The starting design is a nanobody that sits against a mostly helical face of an Hpt domain-containing protein from a Calditrichota bacterium.

Target: MEIQSILDREELFERLDNDYELLQELIEMFLEDYPSLVSEIESAVASKNSENLKIAAHTLKGSVGNFCAQGAFDAAFVLEQCGSKNDFSQIDVQLVQLRREMEQVETALKALAEEL

Starting nanobody: EVQLLESGGGLVQAGDSLRLSCAASGRSSDFSVTGWFRQAPGKEREFVAAILRGGRYTYYADSVKGRFTISRDNAKNTVYLQMNSLKPEDTAIYYCAAAKYLDLPGIGSPGSYDYWGQGTQVTVSS

Predicted complex (target, then binder):
């Protein structure tokens, strides 16, 4: 019986040397900022701007990576690759997957912030 | 467009203090991180200090710990670098840099910053 973790909490706490106040600040900044970054990705997709898609997806990948959120990281990486290869053939599917991952990350981070 | 405007550079004697300012304009006021890099003649640009948007978390290069303090004034959207006990090896062009989205592992890397000022010269004579 394994429960898939949205965040690898053990790795996250270890990386931050158990600085829970820093973690709260990182969560607050992320929750404030990520909607605009997802919007940049959506805009790049709508305009088929492969360069902007690559850049925005790369940035989101790093941002969710700060929280050890592997599912969201992988979803952002796929979109980054779509931008790098100028390949929009499956882009709607990839965007739906990204949105699902980001909703899960948001929920997990809010719950984590409540525990701290 | 985003602009970073450094001020406060100058010529001082070893042991003196100097305070640099970095004012940001435009929608860039929501940067996740702002910091300072410096470049001495013939050397690569190196990390000096950085501060997160909340103002409580700061990071310093080992060479300046205990002598330099980074701070921010949220009301003025301005970041300061207080440089105490200056040494001739602190002589460099000091650049303000910022990023909208945080790359925490790369906080000391120039590549993690998207916006740069023109730089301000600090010269420390013996």
């Amino acid at each position: 019986m394994e429960i898939q973790s949205i965040l690898d909490r053990e790795e996250l706490f270890e990386r931050l040397d158990n600085d829970y106040e820093l973690l709260q600040e990182l969560i607050e900044m992320f929750l404030e900022d990520y909607p605009s970054l997802v919007s940049e990705i959506e805009s790049a997709v709508a305009s088929k701007n492969s360069e902007n898609l690559k850049i925005a997806a790369h940035t989101l990948k790093g941002s969710v990576g700060n929280f050890c959120a592997q599912g969201a990281f992988d979803a952002a990486f796929v979109l980054e690759q779509c931008g790098s290869k100028n390949d929009f053939s499956q882009i709607d599917v990839q965007l739906v997957q990204l949105r699902r991952e980001m909703e899960q990350v948001e929920t997990a981070l809010k719950a984590l912030a409540e525990e701290l | 467009e985003v602009q970073l405007l450094e001020s406060g550079g100058g010529l001082v004697q070893a042991g003196d203090s100097l305070r640099l300012s970095c004012a940001a304009s435009g929608r860039s006021s929501d940067f996740s991180v702002t910091g300072w890099f410096r470049q001495a003649p013939g050397k690569e640009r190196e990390f000096v200090a950085a501060i997160l948007r909340g103002g409580r978390y700061t990071y310093y290069a080992d060479s300046v710990k205990g002598r330099f303090t980074i701070s921010r004034d949220n009301a003025k959207n301005t970041v300061y670098l207080q440089m105490n006990s200056l040494k001739p090896e602190d002589t460099a062009i000091y650049y303000c840099a910022a990023a909208k989205y945080l790359d925490l592992p790369g906080i000391g890397s120039p590549g993690s910053y998207d916006y740069w000022g023109q730089g301000t010269q600090v010269t420390v004579s013996s």

Every structure and binding outcome here is a computed prediction, untested by experiment. Residues are numbered sequentially along each chain, not by an antibody scheme, and belong to the nanobody unless marked as the target's.

CDR2 faces an acidic stretch. R53 forms salt bridges with target E32 and D33, while target E25 pairs with R56 and hydrogen-bonds to the G54 backbone. L52 and R53 rest against target M29, and Y57 lies across target D19, E21, L22 and E25. In CDR3, Y101 nestles against target D33, L37 and T59 and hydrogen-bonds to target S36 and E40. The L102 backbone bonds to target N66, and L104 meets target L26. Each variant is built on the current lead, initially this design.

Problem: What does G54S do in CDR2?

Solution: The variant scores level with the starting design and is not kept. Serine retains the backbone hydrogen bond to target E25 and adds one through its hydroxyl, with no evident benefit.

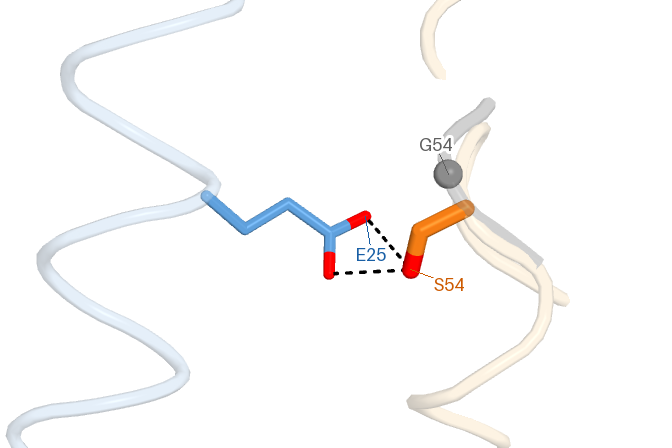
G54S beside target E25, with the old side chain gray, the new one orange and the target blue. These views use one predicted model apiece and draw its polar contacts as dashes; the text follows the consensus of the predictions, so the two can differ.

Problem: How does D30N/Y57F compare?

Solution: Predicted affinity is higher, and this becomes the current lead. F57 still lies against target E21, L22 and E25, but gives up tyrosine's hydrogen bonds to target D19 and the target L22 backbone, suggesting that the ring matters more than the hydroxyl. Position 30 in CDR1 makes no lasting contact either way, though shedding its negative charge may suit an acidic target. Either replacement could be responsible.

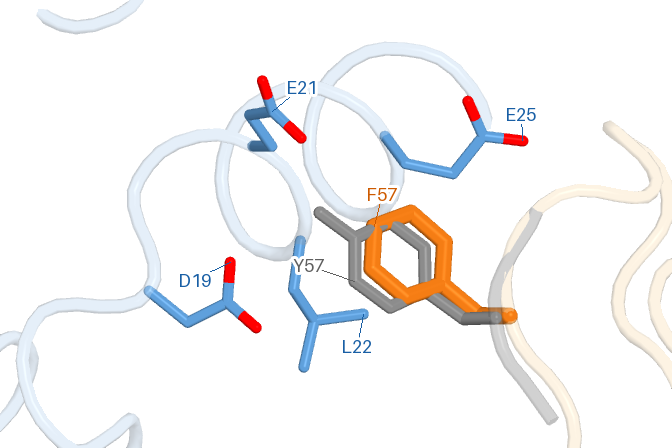
Y57F among target D19, E21, L22 and E25.

Problem: What follows from L52F/R53H/R56H/Y101N?

Solution: By the model, this variant is far less likely to bind, and it has no reliable placement. Mostly neutral histidines probably cannot replace the salt bridges from R53 to target E32 and D33, or from R56 to its present partner, target E21. Asparagine also lacks the ring that Y101 sets against target L37 and T59.

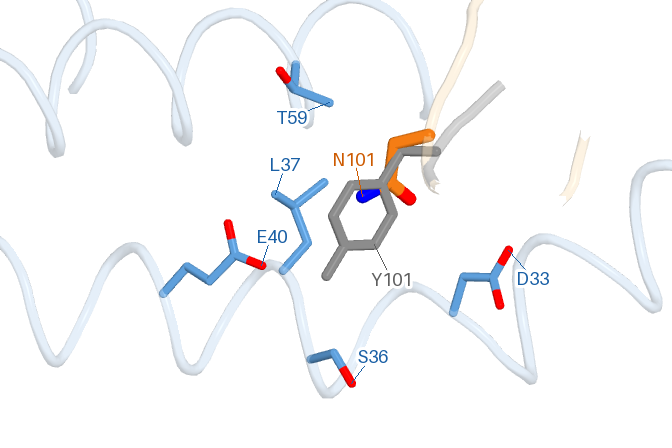
Y101N overlaid on the earlier pose, near target D33, S36, L37, E40 and T59.

Problem: Where does R53S/Y101F/L102R/L104V rank?

Solution: It scores far below the current lead, and its position on the target is uncertain. Serine removes the R53 salt bridges, arginine puts a charge where L102 now meets target M29, and valine shortens the side chain reaching target L26. Any of these might contribute.

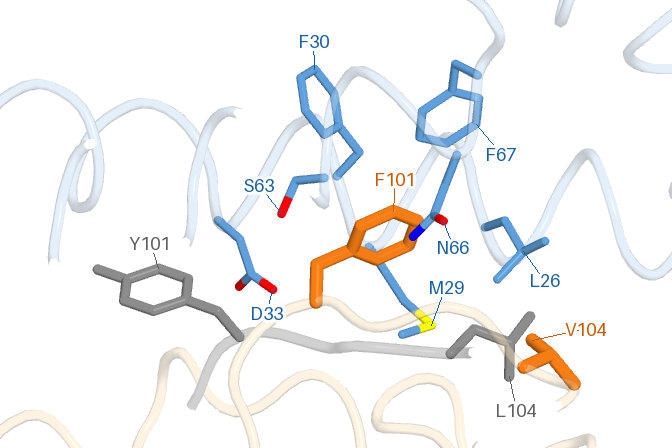
Y101F/L104V with target residues including L26, M29, D33 and N66.

Problem: How does L52R/R53Y/R56I/Y101N fare?

Solution: Predicted affinity is much lower, and no dependable complex emerges. Both salt-bridging arginines disappear, along with the Y101 ring. The new arginine apparently cannot compensate from position 52, where leucine grazes the nonpolar target L22 and L26.

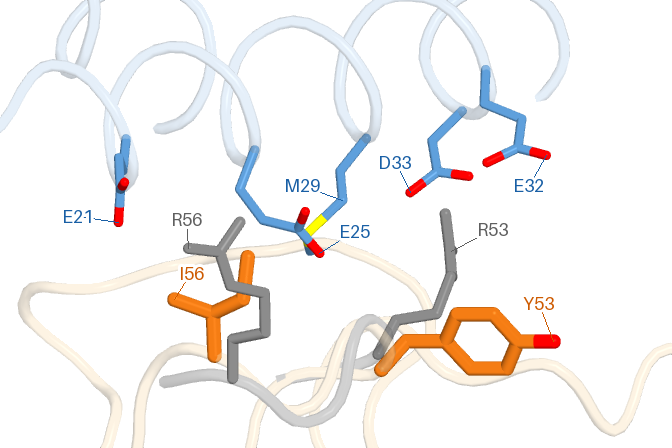
R53Y/R56I overlaid on the earlier pose, near target E21, E25, M29, E32 and D33.

Problem: What is the effect of R56D/F57Y?

Solution: The pair scores below the current lead. Y57 recovers its hydrogen bonds to target D19 and L22, but D56 loses the salt bridge to target E21 and finds no steady partner. Repulsion between acids is a plausible cause, although the restored hydroxyl could also contribute.

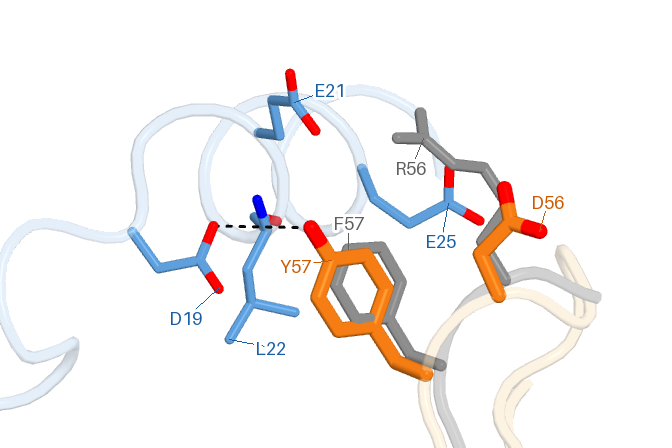
R56D/F57Y beside target D19, E21, L22 and E25.

Problem: What happens with S32Y/R53G/Y59F/L104R?

Solution: Binding becomes far less likely in the model, which cannot place the nanobody with confidence. Glycine strips away the R53 salt bridges. Tyrosine may crowd the spot where S32 brushes target M29 and D33, and arginine seems a poor partner for target L26.

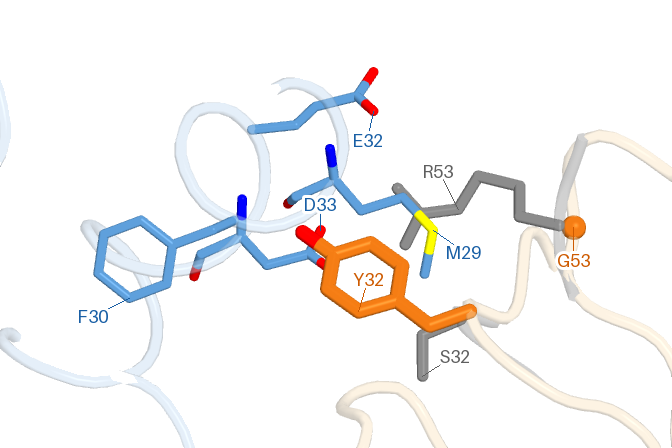
S32Y/R53G overlaid on the earlier pose, near target M29, F30, E32 and D33.

Problem: How does S32K/L52I/R53Y/G54H compare?

Solution: It scores far below the current lead, with no trustworthy pose to inspect. Tyrosine cannot reproduce the charge pairing of R53 with target E32 and D33, and lysine in neighboring CDR1 does not rescue the variant. Histidine might also disturb the backbone contact with target E25.

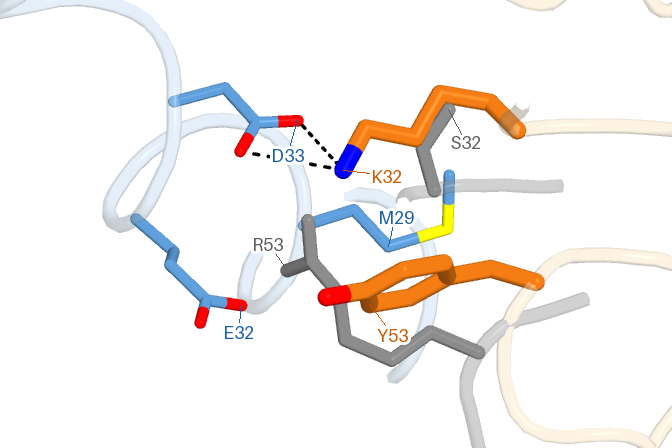
S32K/R53Y with target M29, E32 and D33.

Problem: What does L102A do in CDR3?

Solution: Predicted affinity drops, so leucine stays. Alanine makes a backbone hydrogen bond to target N66 but no longer reaches target M29, which R53 now touches. Y101 also loses its bond to target E40. The larger side chain may help seat the loop.

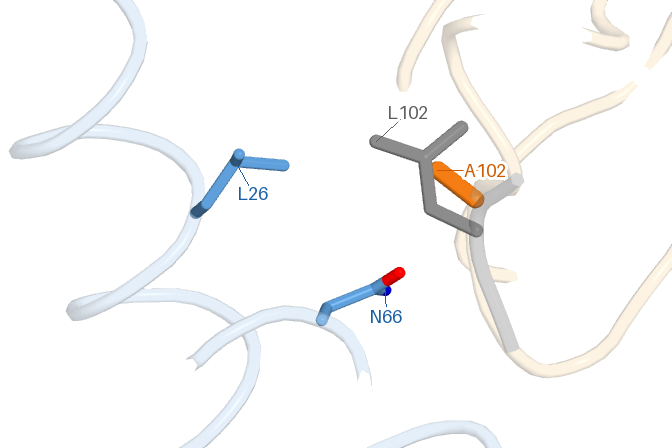
L102A near target L26 and N66, with the earlier binder overlaid on the new pose.

Problem: Does S112E, farther along CDR3, change the prediction?

Solution: Yes, the modelled variant is less likely to bind. S112 has no lasting contact, and glutamate only brushes target H58, yet Y101 leaves target D33, L37 and E40 and meets target G62. The cost seems indirect, perhaps arising from loop movement or added negative charge.

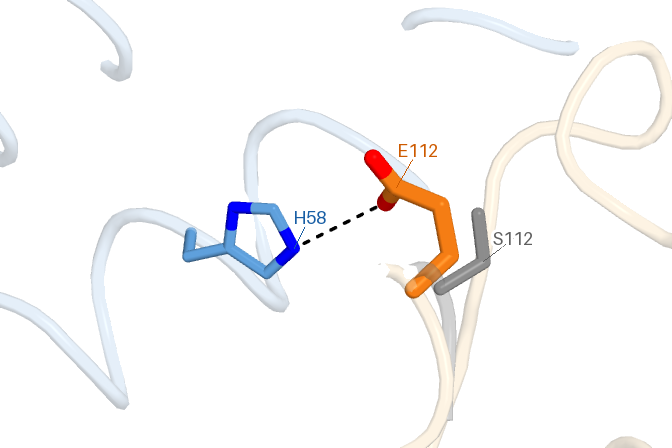
S112E near target H58, with the earlier binder overlaid on the new pose.

Problem: Where does S32N/G54F rank?

Solution: It scores below the current lead. N32 settles against target M29, and F54 spreads over target E25, E28 and M29, but the backbone hydrogen bond to target E25 is gone. The added packing may not repay that loss, though neither replacement is tested alone.

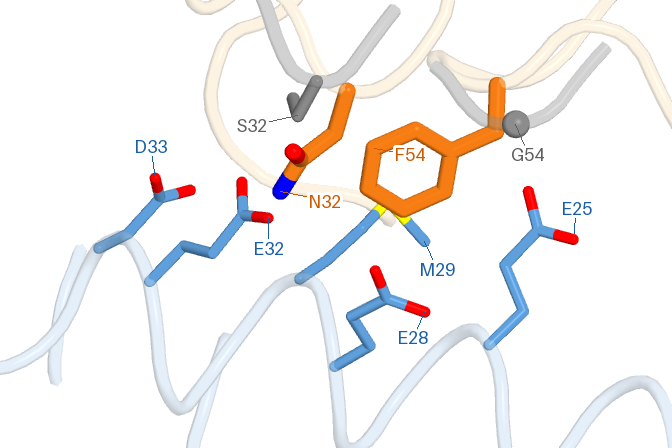
S32N/G54F with target E25, E28, M29, E32 and D33.

Problem: What follows from R53N/Y59W/K100T/L102M?

Solution: Predicted affinity is far lower, and the current lead stands. The nanobody shifts, with T100 meeting target T59, the M102 backbone bonding to target N66, and W59 making no steady contact. N53 rests on target M29 without arginine's salt bridges, a loss the new contacts probably cannot offset.

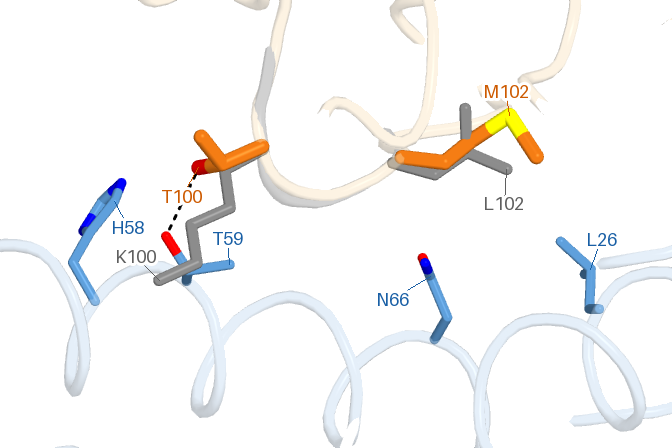
K100T/L102M near target L26, H58, T59 and N66, with the earlier binder overlaid on the new pose.

Problem: How does G54S/K100R/Y101H/D103N fare?

Solution: This variant is more likely to bind, by the model, and becomes the current lead. H101 keeps a ring against target D33, L37 and T59 without tyrosine's hydrogen bonds, so the bond to target E40 appears dispensable. S54 adds its hydroxyl bond to target E25, while R100 and N103 graze target D33 and N66, respectively. L104 trades contact with target L26 for a backbone bond to target N66. Removing the D103 charge may help, but no single replacement can be credited.

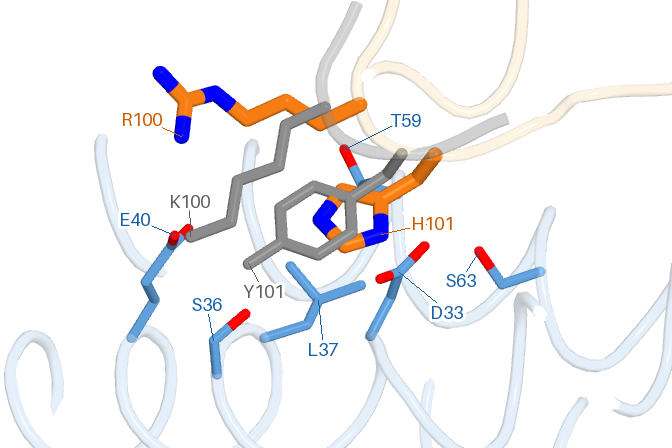
K100R/Y101H with target D33, S36, L37, E40, T59 and S63.

Problem: What is the effect of P105E in CDR3?

Solution: It scores above the current lead and is carried forward. Proline only skims target N66, whereas glutamate also lightly touches target R15. Attraction to that arginine or a freer backbone might help, but such faint contacts leave the cause open.

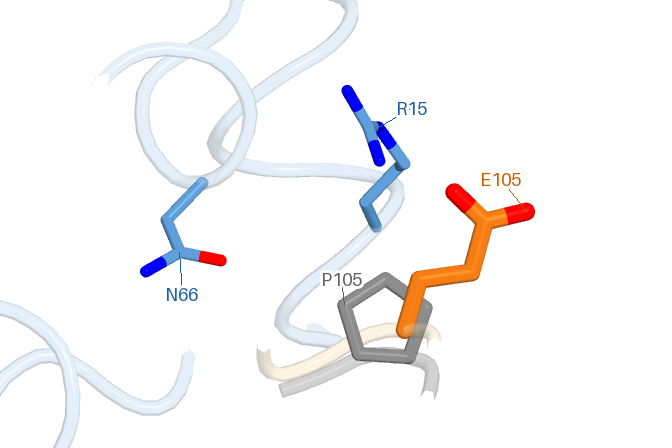
P105E beside target R15 and N66.

Problem: What does T34N do in CDR1?

Solution: Predicted affinity is essentially unchanged, and threonine stays. Neither side chain makes lasting contact with the target.

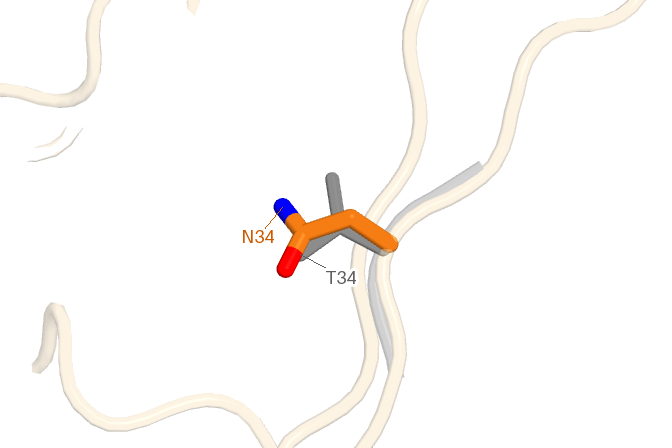
T34N, with no target residue close enough to draw.

The best design carries D30N/G54S/Y57F/K100R/Y101H/D103N/P105E, and its predicted affinity is far higher than that of the start.

Final nanobody: EVQLLESGGGLVQAGDSLRLSCAASGRSSNFSVTGWFRQAPGKEREFVAAILRSGRFTYYADSVKGRFTISRDNAKNTVYLQMNSLKPEDTAIYYCAAARHLNLEGIGSPGSYDYWGQGTQVTVSS

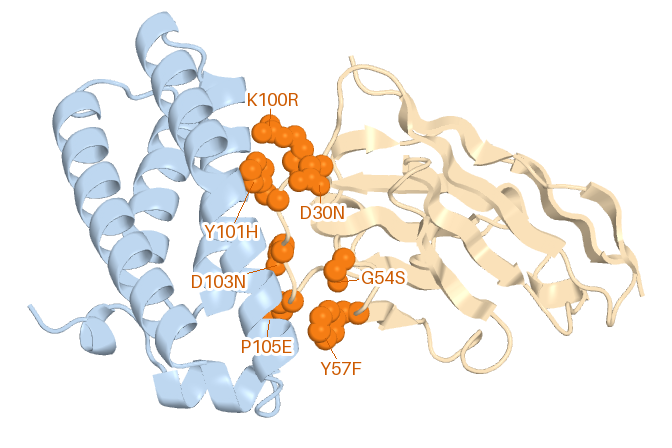
The final complex, with the target pale blue, the nanobody pale orange and changed side chains as orange spheres.

The predictions favor arginine at position 53, bridging target E32 and D33 and resting on target M29. Every variant lacking it scores far lower, although each also has other replacements. They favor a small residue at 54 whose backbone bonds to target E25, phenylalanine at 57 against target E21, L22 and E25, and a ring such as histidine at 101 against target D33, L37 and T59. S32 completes the interface at target M29 and D33, as do the L102 and L104 backbones at target N66.

The predictions disfavor trimming L102 to alanine and, less certainly, adding bulk at 54 or replacing R56. Charge appears to depend on location: variants with acids at 56 or 112 score lower, while glutamate at 105, near target R15, is favored.